# Fitting an antibody to a helix-turn-helix protein

How can one antibody satisfy greasy helical side chains, charges of both signs and a strand's polar backbone? That is the problem posed by this site on a sigma factor-like helix-turn-helix DNA-binding protein from Limosilactobacillus.

Target: MDSKQQIKQAVQVSKLYYLDGATQAEIGKKLNLSRPTISRLLQFAREKNIVKISINDPLSNIEDLQHQLKKVSTKGCHY

Starting antibody Fv: VH: QVQLQQSGAEVKKPGESLKISCKGSGYTADYSVDGWVRQMPGKGLEWMGIISDYSGTTRYSPSFQGQVTISADKSISTAYMQWSSLKASDTAMYYCARKDVTLTGNIITITPDAFDIWGQGTMVTVSS VL: DIQMTQSPSTLSASVGDRVTITCRASQSIGDNLAWYQQKPGKAPKLLIYQASTLQSGVPSRFSGSESGTEFTLTISSLQPDDFATYYCQQYESYPLTFGQGTKLEIK

Here is the predicted structure of the unmutated complex.
Amino acid sequence: MDSKQQIKQAVQVSKLYYLDGATQAEIGKKLNLSRPTISRLLQFAREKNIVKISINDPLSNIEDLQHQLKKVSTKGCHY
Amino acid sequence: QVQLQQSGAEVKKPGESLKISCKGSGYTADYSVDGWVRQMPGKGLEWMGIISDYSGTTRYSPSFQGQVTISADKSISTAYMQWSSLKASDTAMYYCARKDVTLTGNIITITPDAFDIWGQGTMVTVSS
Amino acid sequence: DIQMTQSPSTLSASVGDRVTITCRASQSIGDNLAWYQQKPGKAPKLLIYQASTLQSGVPSRFSGSESGTEFTLTISSLQPDDFATYYCQQYESYPLTFGQGTKLEIK
């Protein structure tokens, strides 16, 4: 499978999986692909930044809050 | 931070209709997949079905097919479950759960591929 | 339909213990398995997805593993906050199915 074809399949599989809520079994039946192939295409989509995972990371939330506090602190730098 | 607020507890008689809701707040995602889970008193979790607000596609557990209707209104970030005729055996806690999806051009931003956002539950009591 | 058989149904343990909870799928599900924690009167909380991937904010004492169709949740050193009921759920195919649950109690 060439890189362009793999990207097209990864996008197609990702839309079905994440947007439509299809299971890997449903996608396999629809596209005539094995579950290992679908799992690899989903992983490829993440590796190539076609899919980004939004993580509710406590440290990420702290960094966002620290960034917002820096913006306020810079403007109100009298405290 | 996304939060799910479910409608309040319901006390009903057999044969009555009911529609319960699950509303998202703090919501920044473009689309969601919403699932419904039943828990009978003292029992485990049962998956009932899901809806995609992107495609409108619903999928039901065979145990609930034809017994409930799942729907969504994307404009108000709300999913619904509806009974046309309640039974005493419908007495249970009902949870909604949500997976968020955001599209930025061709990039799909998701939460985990399992349900990580849950409502507080709606207790439904059906008794004569 | 894929059945998830969870064991044990009840587990008694002390703070500091290593505990193991097992789910067996009736057929291959790959790594399409989640673990949830539920405390009385509360909604389930996602602990682990893709069999072994720890959800953000979940303590590292929780881990998941798989061998064929057998999936294991391990708590390496039990804390007071960990006494709850635990459920596995497969999401390989519809209908999605839960195990029957494991109640983890203070010994």

All structures and binding effects here are computed, not measured. H: and L: mark heavy- and light-chain residues, numbered sequentially along each chain; unprefixed residues are the target's. Each design is made from, and compared with, the reference: the best design so far.

## H:I107L + L:I29Q + L:S93N

Problem: H:I107 rests on K52, L:I29 grazes R35, and L:S93 grazes T23 and A25. Do these mutations raise, lower or preserve binding?

Solution: They lower predicted binding, so the start remains the reference. No reliable pose emerges to explain why.

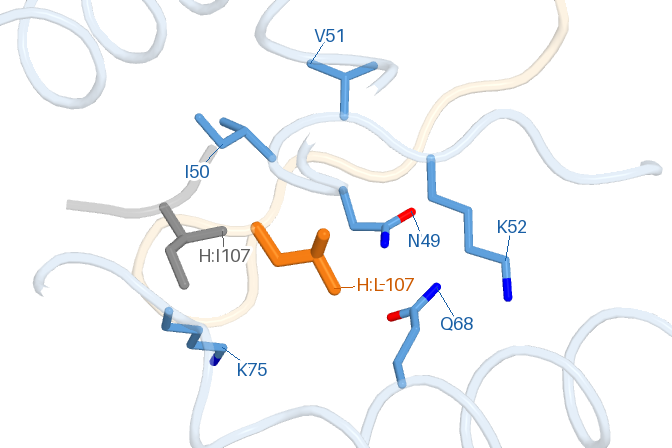
H:I107L is shown near I50 and K52, with the old side chain gray, the new orange and target residues blue. Only one of the repeated predictions is pictured each time, with dashes for its possible hydrogen bonds; the description keeps to bonds found in a majority of the models.

## H:R59H + H:N106V

Problem: H:R59 forms salt bridges with D20 and E26, while H:N106 brushes I50. Does this pair sacrifice binding strength?

Solution: Yes, predicted strength falls. The pose is uncertain, but a shorter, mostly neutral histidine would plausibly lose those bridges.

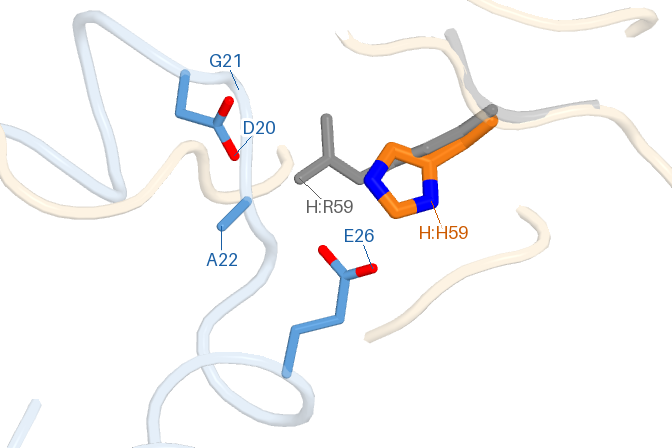
H:R59H is overlaid on the reference pose near D20 and E26.

## H:L103T + H:P112V

Problem: H:L103 leans on L19, and H:P112 skims S54. If we mutate both, do we lose affinity?

Solution: Yes, predicted affinity falls. The new contacts are unresolved, though small, polar threonine may cover L19 poorly.

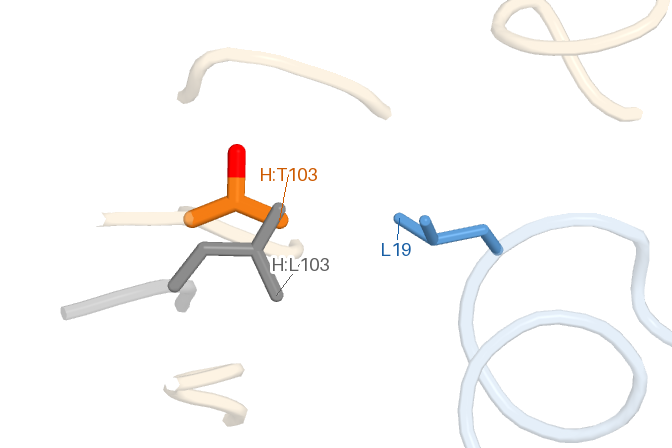
H:L103T is shown with L19.

## H:Y31V + H:Y54F + H:I108F

Problem: Both tyrosines touch L19, while H:I108 lies against S14, K15 and V51. Does this trio damage the interface?

Solution: Yes, binding is expected to suffer. Without a dependable pose or separate mutations, none can take the blame.

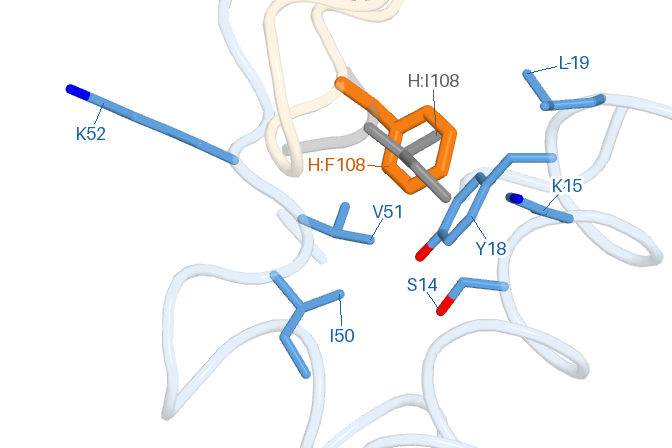
H:I108F appears among S14, K15, Y18 and V51.

## H:Y54W + H:I107L + L:Y91F

Problem: H:Y54 meets L19, H:I107 meets K52, and L:Y91 grazes Y17 and T23. Is this design a downgrade?

Solution: Yes, a predicted downgrade, with no trustworthy geometry. Keeping side chains aromatic or aliphatic does not guarantee a fit.

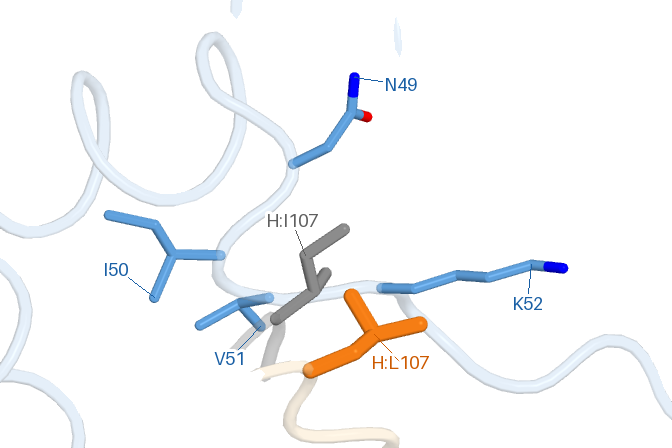
H:I107L is drawn with N49 through K52.

## H:Y31W + H:P112Q

Problem: H:Y31 rests on L19, and H:P112 just reaches S54. Does binding rise, fall or hold?

Solution: Predicted binding falls. Tryptophan might crowd L19, or losing proline might loosen the loop, but the pose is too uncertain to tell.

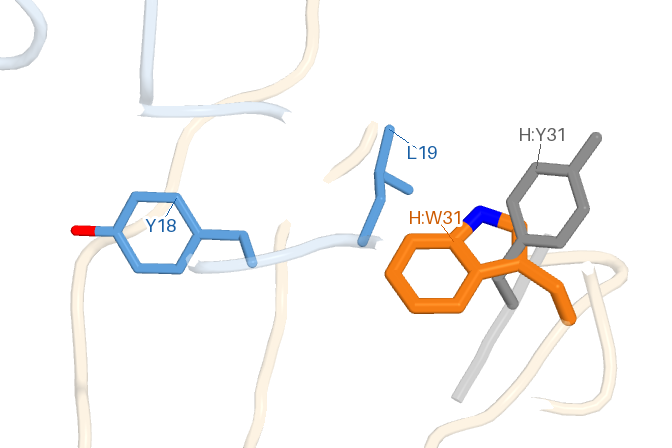
H:Y31W is overlaid on the reference pose near Y18 and L19.

## H:I108G + L:S28E

Problem: H:I108 contacts S14, K15 and V51 and pairs its backbone with I50 and K52. L:S28 hydrogen-bonds to R35. Do these mutations sacrifice strength?

Solution: Yes, computed strength drops. No clear pose results; glycine removes a hydrophobic side chain and may make the paired backbone floppier.

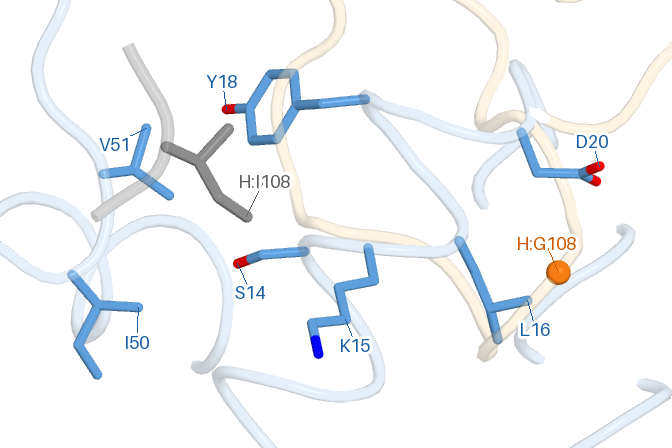
H:I108G is overlaid on the reference pose near S14, K15 and V51.

## H:V33I + H:S52T + L:S56D

Problem: H:V33 touches G21, H:S52 touches D20 and hydrogen-bonds to the L19 backbone, and L:S56 brushes I55. If we change all three, do we lose affinity?

Solution: Yes, modelled affinity falls. Two added methyl groups might crowd this turn, though no reliable pose confirms it.

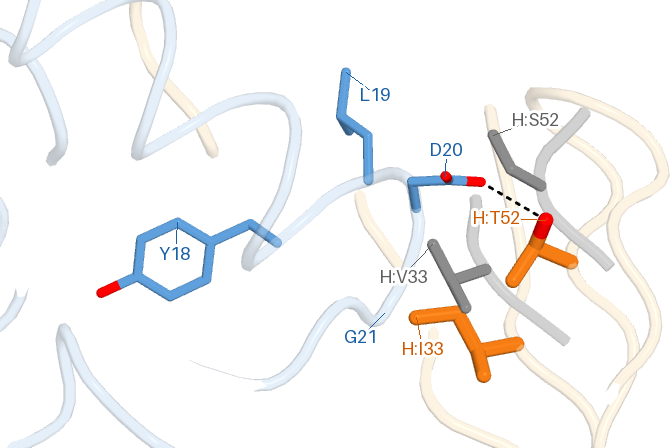
H:S52T and H:V33I appear with L19, D20 and G21.

## H:T58I + H:T102I + L:Y94L

Problem: Neither threonine contacts the target steadily. L:Y94 lies on T23 and E26 and hydrogen-bonds to the G21 backbone. Does this combination damage the interface?

Solution: No, binding is predicted to benefit, and this becomes the reference. L:L94 keeps T23 and E26 without the hydrogen bond, and neither isoleucine makes steady contact. H:R59 gains A22, while H:I110 loses V51. Leucine may fit better, or the isoleucines may help indirectly.

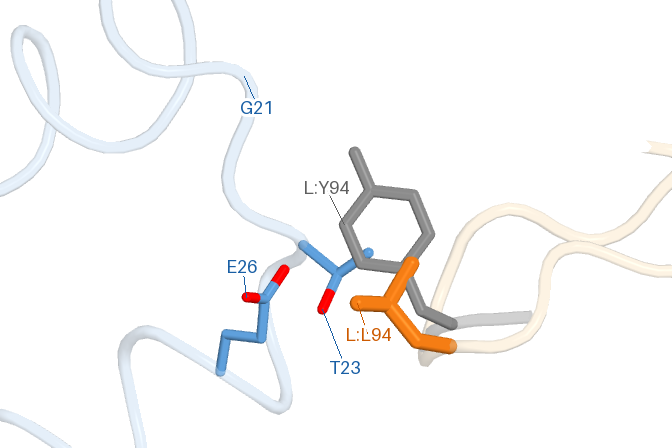
L:Y94L is shown with G21, T23 and E26.

## H:D100E + H:N106D

Problem: H:D100 has no lasting target contact, and H:N106 brushes I50. Should this design count as a downgrade?

Solution: No, it is a predicted upgrade, and both mutations carry forward. The contacts at these positions are unchanged and do not explain the gain. Added negative charge might suit the target's lysines.

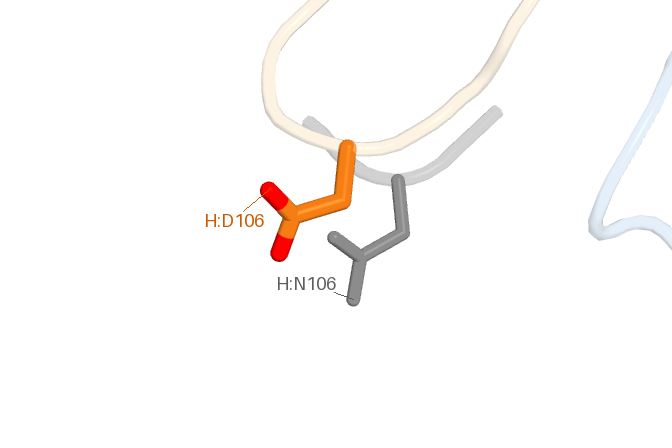
H:N106D is shown with the old binder overlaid on the new pose and no target residue near enough to draw.

## H:V33I + H:P112A

Problem: H:V33 touches G21, while H:P112 now has no steady partner. Does this pair raise, lower or preserve binding?

Solution: It raises predicted binding and becomes the reference. H:I33 reaches both L19 and G21, H:T109 gains K52, H:D113 switches from Y17 to Y18, and H:I108 loses V51. Extra coverage of L19 may help, but H:V33I also belonged to an earlier losing design, so context probably matters.

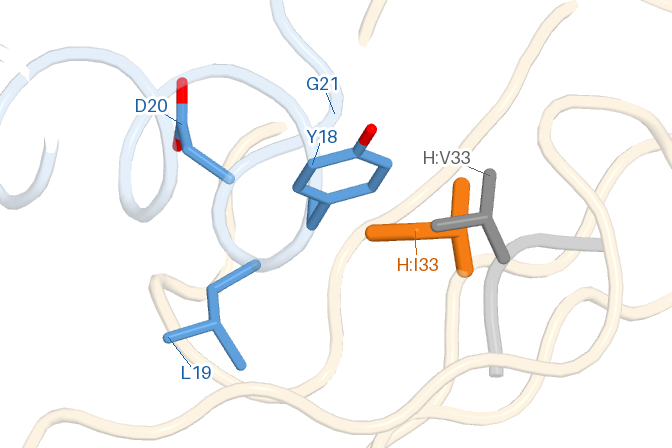
H:V33I is drawn with Y18 through G21.

## H:Y54H + H:I110N

Problem: H:Y54 rests on L19. H:I110 nestles against Y18, V51 and I53, pairing its backbone with K52 and S54. Do these mutations sacrifice strength?

Solution: Yes, predicted strength declines. H:N110 keeps Y18 and the backbone bonds but loses V51 and I53. H:H54 keeps L19 and hydrogen-bonds to D20, which loses its bonds to H:S55 and H:T57 and its salt bridge with H:R59. Either disruption could be responsible.

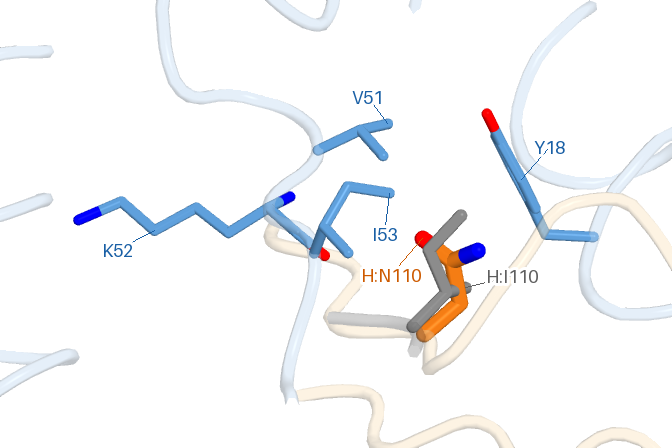
H:I110N appears near Y18, V51 and I53, with the old binder overlaid on the new pose.

## H:I110Q + L:L94V

Problem: H:I110 contacts Y18, V51 and I53, and L:L94 covers T23 and E26. If we replace both, do we lose affinity?

Solution: Yes, computed affinity falls. H:Q110 has no steady contact, L:V94 only grazes T23, H:L103 loses L19, and H:D106 loses contacts it has by now formed with V11 and K15. Polar glutamine may unseat the loop, and valine may be too short.

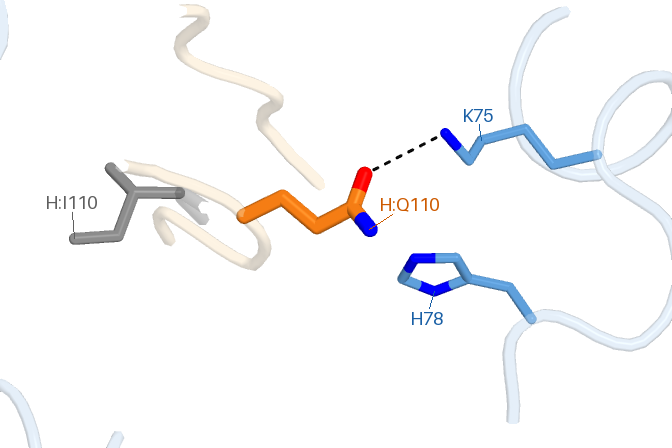
H:I110Q appears near K75 and H78, with the old binder overlaid on the new pose.

## H:T109D + H:I110L

Problem: H:T109 leans on K52, and H:I110 on Y18, V51 and I53. Does this pair damage the interface?

Solution: Yes, binding is expected to suffer. H:D109 merely skims K52 and S54, while H:L110 keeps its backbone bonds but loses V51. H:I107 loses K52, and H:D113 its bond to Y18. Snug shape may matter more here than offering K52 an opposite charge.

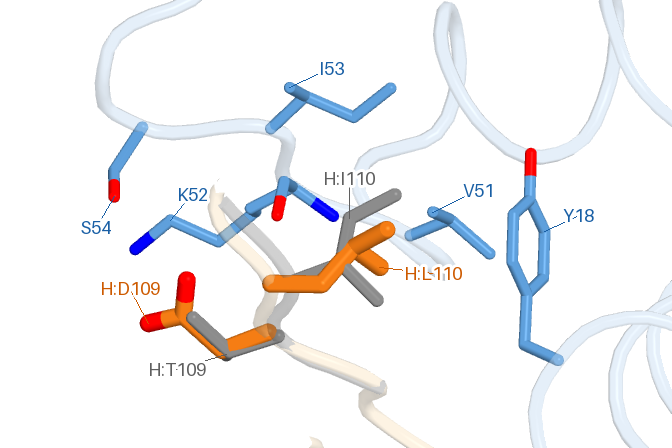
H:I110L and H:T109D are shown with Y18 and V51 through S54.

## H:T111A + L:N32Y

Problem: H:T111 lightly touches I53, S54 and N56, and L:N32 hydrogen-bonds to Q24. Is this design a downgrade?

Solution: Yes, a predicted downgrade. L:Y32 keeps the Q24 bond and adds Y17, but H:T109 loses K52, H:I110 loses V51, and H:D113 loses its Y18 bond. Those losses may outweigh the new aromatic contact.

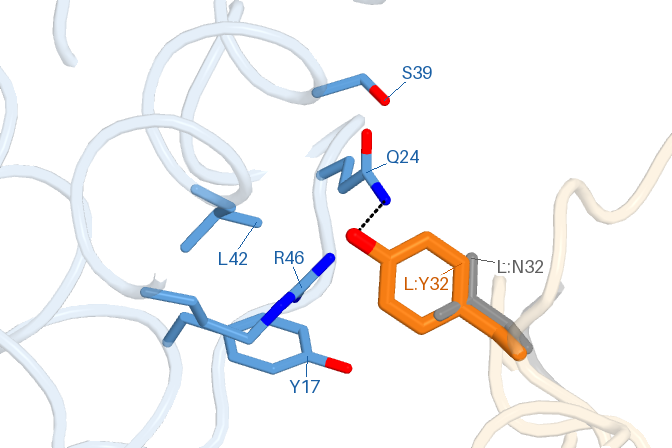
L:N32Y appears near Y17 and Q24, with the old binder overlaid on the new pose.

## H:S55E + H:L103I

Problem: H:S55 hydrogen-bonds to D20, and H:L103 presses on L19. Does binding rise, fall or hold?

Solution: Predicted binding falls. The pose shifts, H:E55 sits near the likewise negative D20, H:I103 scarcely reaches L19, and H:D106 loses V11 and K15. Charge repulsion and poorer packing are both plausible causes.

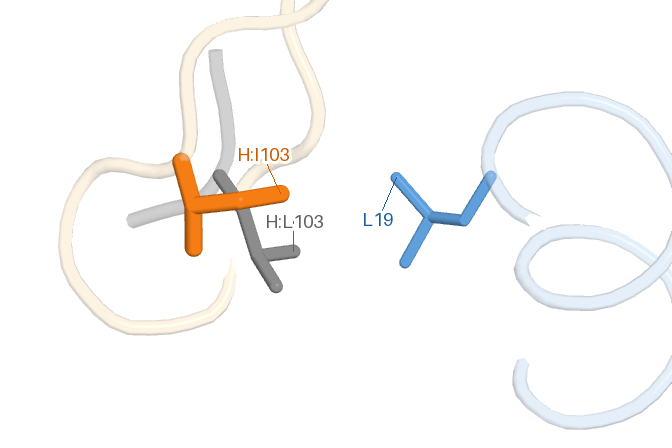
H:L103I appears near L19, with the old binder overlaid on the new pose.

## H:I110T + L:G30D + L:E92D

Problem: H:I110 contacts Y18, V51 and I53, L:G30 grazes R35, and L:E92 salt-bridges R35 and bonds to the A25 backbone. Does this trio sacrifice strength?

Solution: No, predicted strength is about preserved, and the reference stays. H:T110 keeps Y18 and its backbone bonds but loses V51 and I53. L:D92 retains the bridge and backbone bond, while L:D30 hydrogen-bonds to S39. That bond may offset lost packing, or threonine's isoleucine-like branching may maintain the strand.

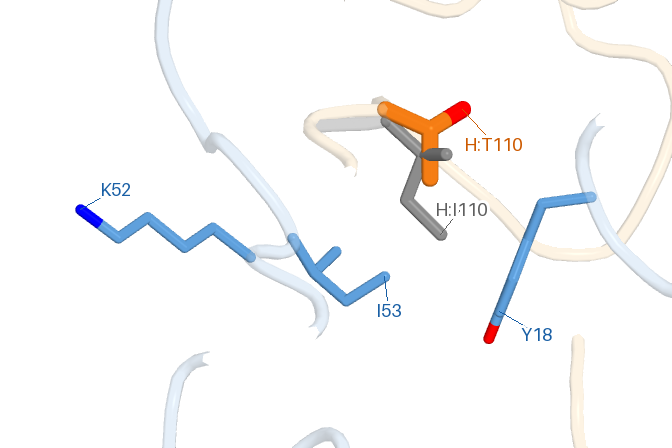
H:I110T appears near Y18, K52 and I53, with the old binder overlaid on the new pose.

## What this target wants

The best design carries H:V33I + H:T58I + H:D100E + H:T102I + H:N106D + H:P112A + L:Y94L and is predicted to bind far better than the start, with a confidently modelled interface.

Final antibody Fv: VH: QVQLQQSGAEVKKPGESLKISCKGSGYTADYSIDGWVRQMPGKGLEWMGIISDYSGTIRYSPSFQGQVTISADKSISTAYMQWSSLKASDTAMYYCARKEVILTGDIITITADAFDIWGQGTMVTVSS VL: DIQMTQSPSTLSASVGDRVTITCRASQSIGDNLAWYQQKPGKAPKLLIYQASTLQSGVPSRFSGSESGTEFTLTISSLQPDDFATYYCQQYESLPLTFGQGTKLEIK

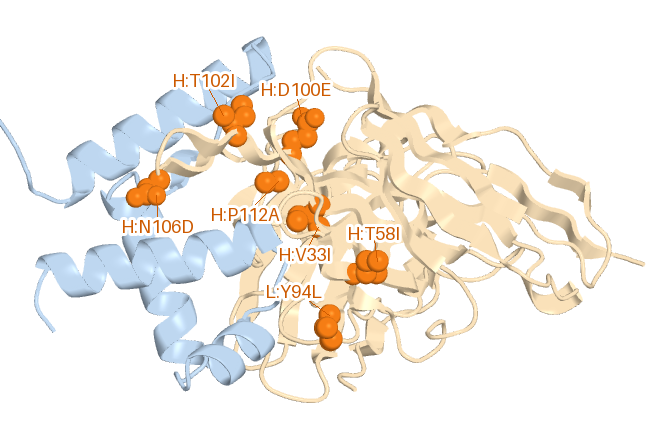
The final complex shows the target pale blue, the binder pale orange and mutated side chains as orange spheres.

The predictions favor a heavy-chain CDR3 that pairs its backbone with I50, K52 and S54, with isoleucines at H:108 and H:110 against Y18 and an acid at H:106 facing K15. They favor surrounding L19 with aromatic and aliphatic side chains: H:Y31, H:I33, H:Y54, H:V101 and H:L103. D20 is best met by the small hydroxyl side chains of H:S55 and H:T57 and by H:R59, which also bridges to E26. On the light chain, the preferred design puts leucine at L:94 against T23 and E26, asparagine at L:32 by Q24, and an acid at L:92 by R35.

Because mutations came in groups, individual lessons remain inferences. Still, the predictions discourage an acid beside D20, thinner coverage of L19, glycine or phenylalanine at H:108, and amides or leucine at H:110, where threonine is tolerated in one combination.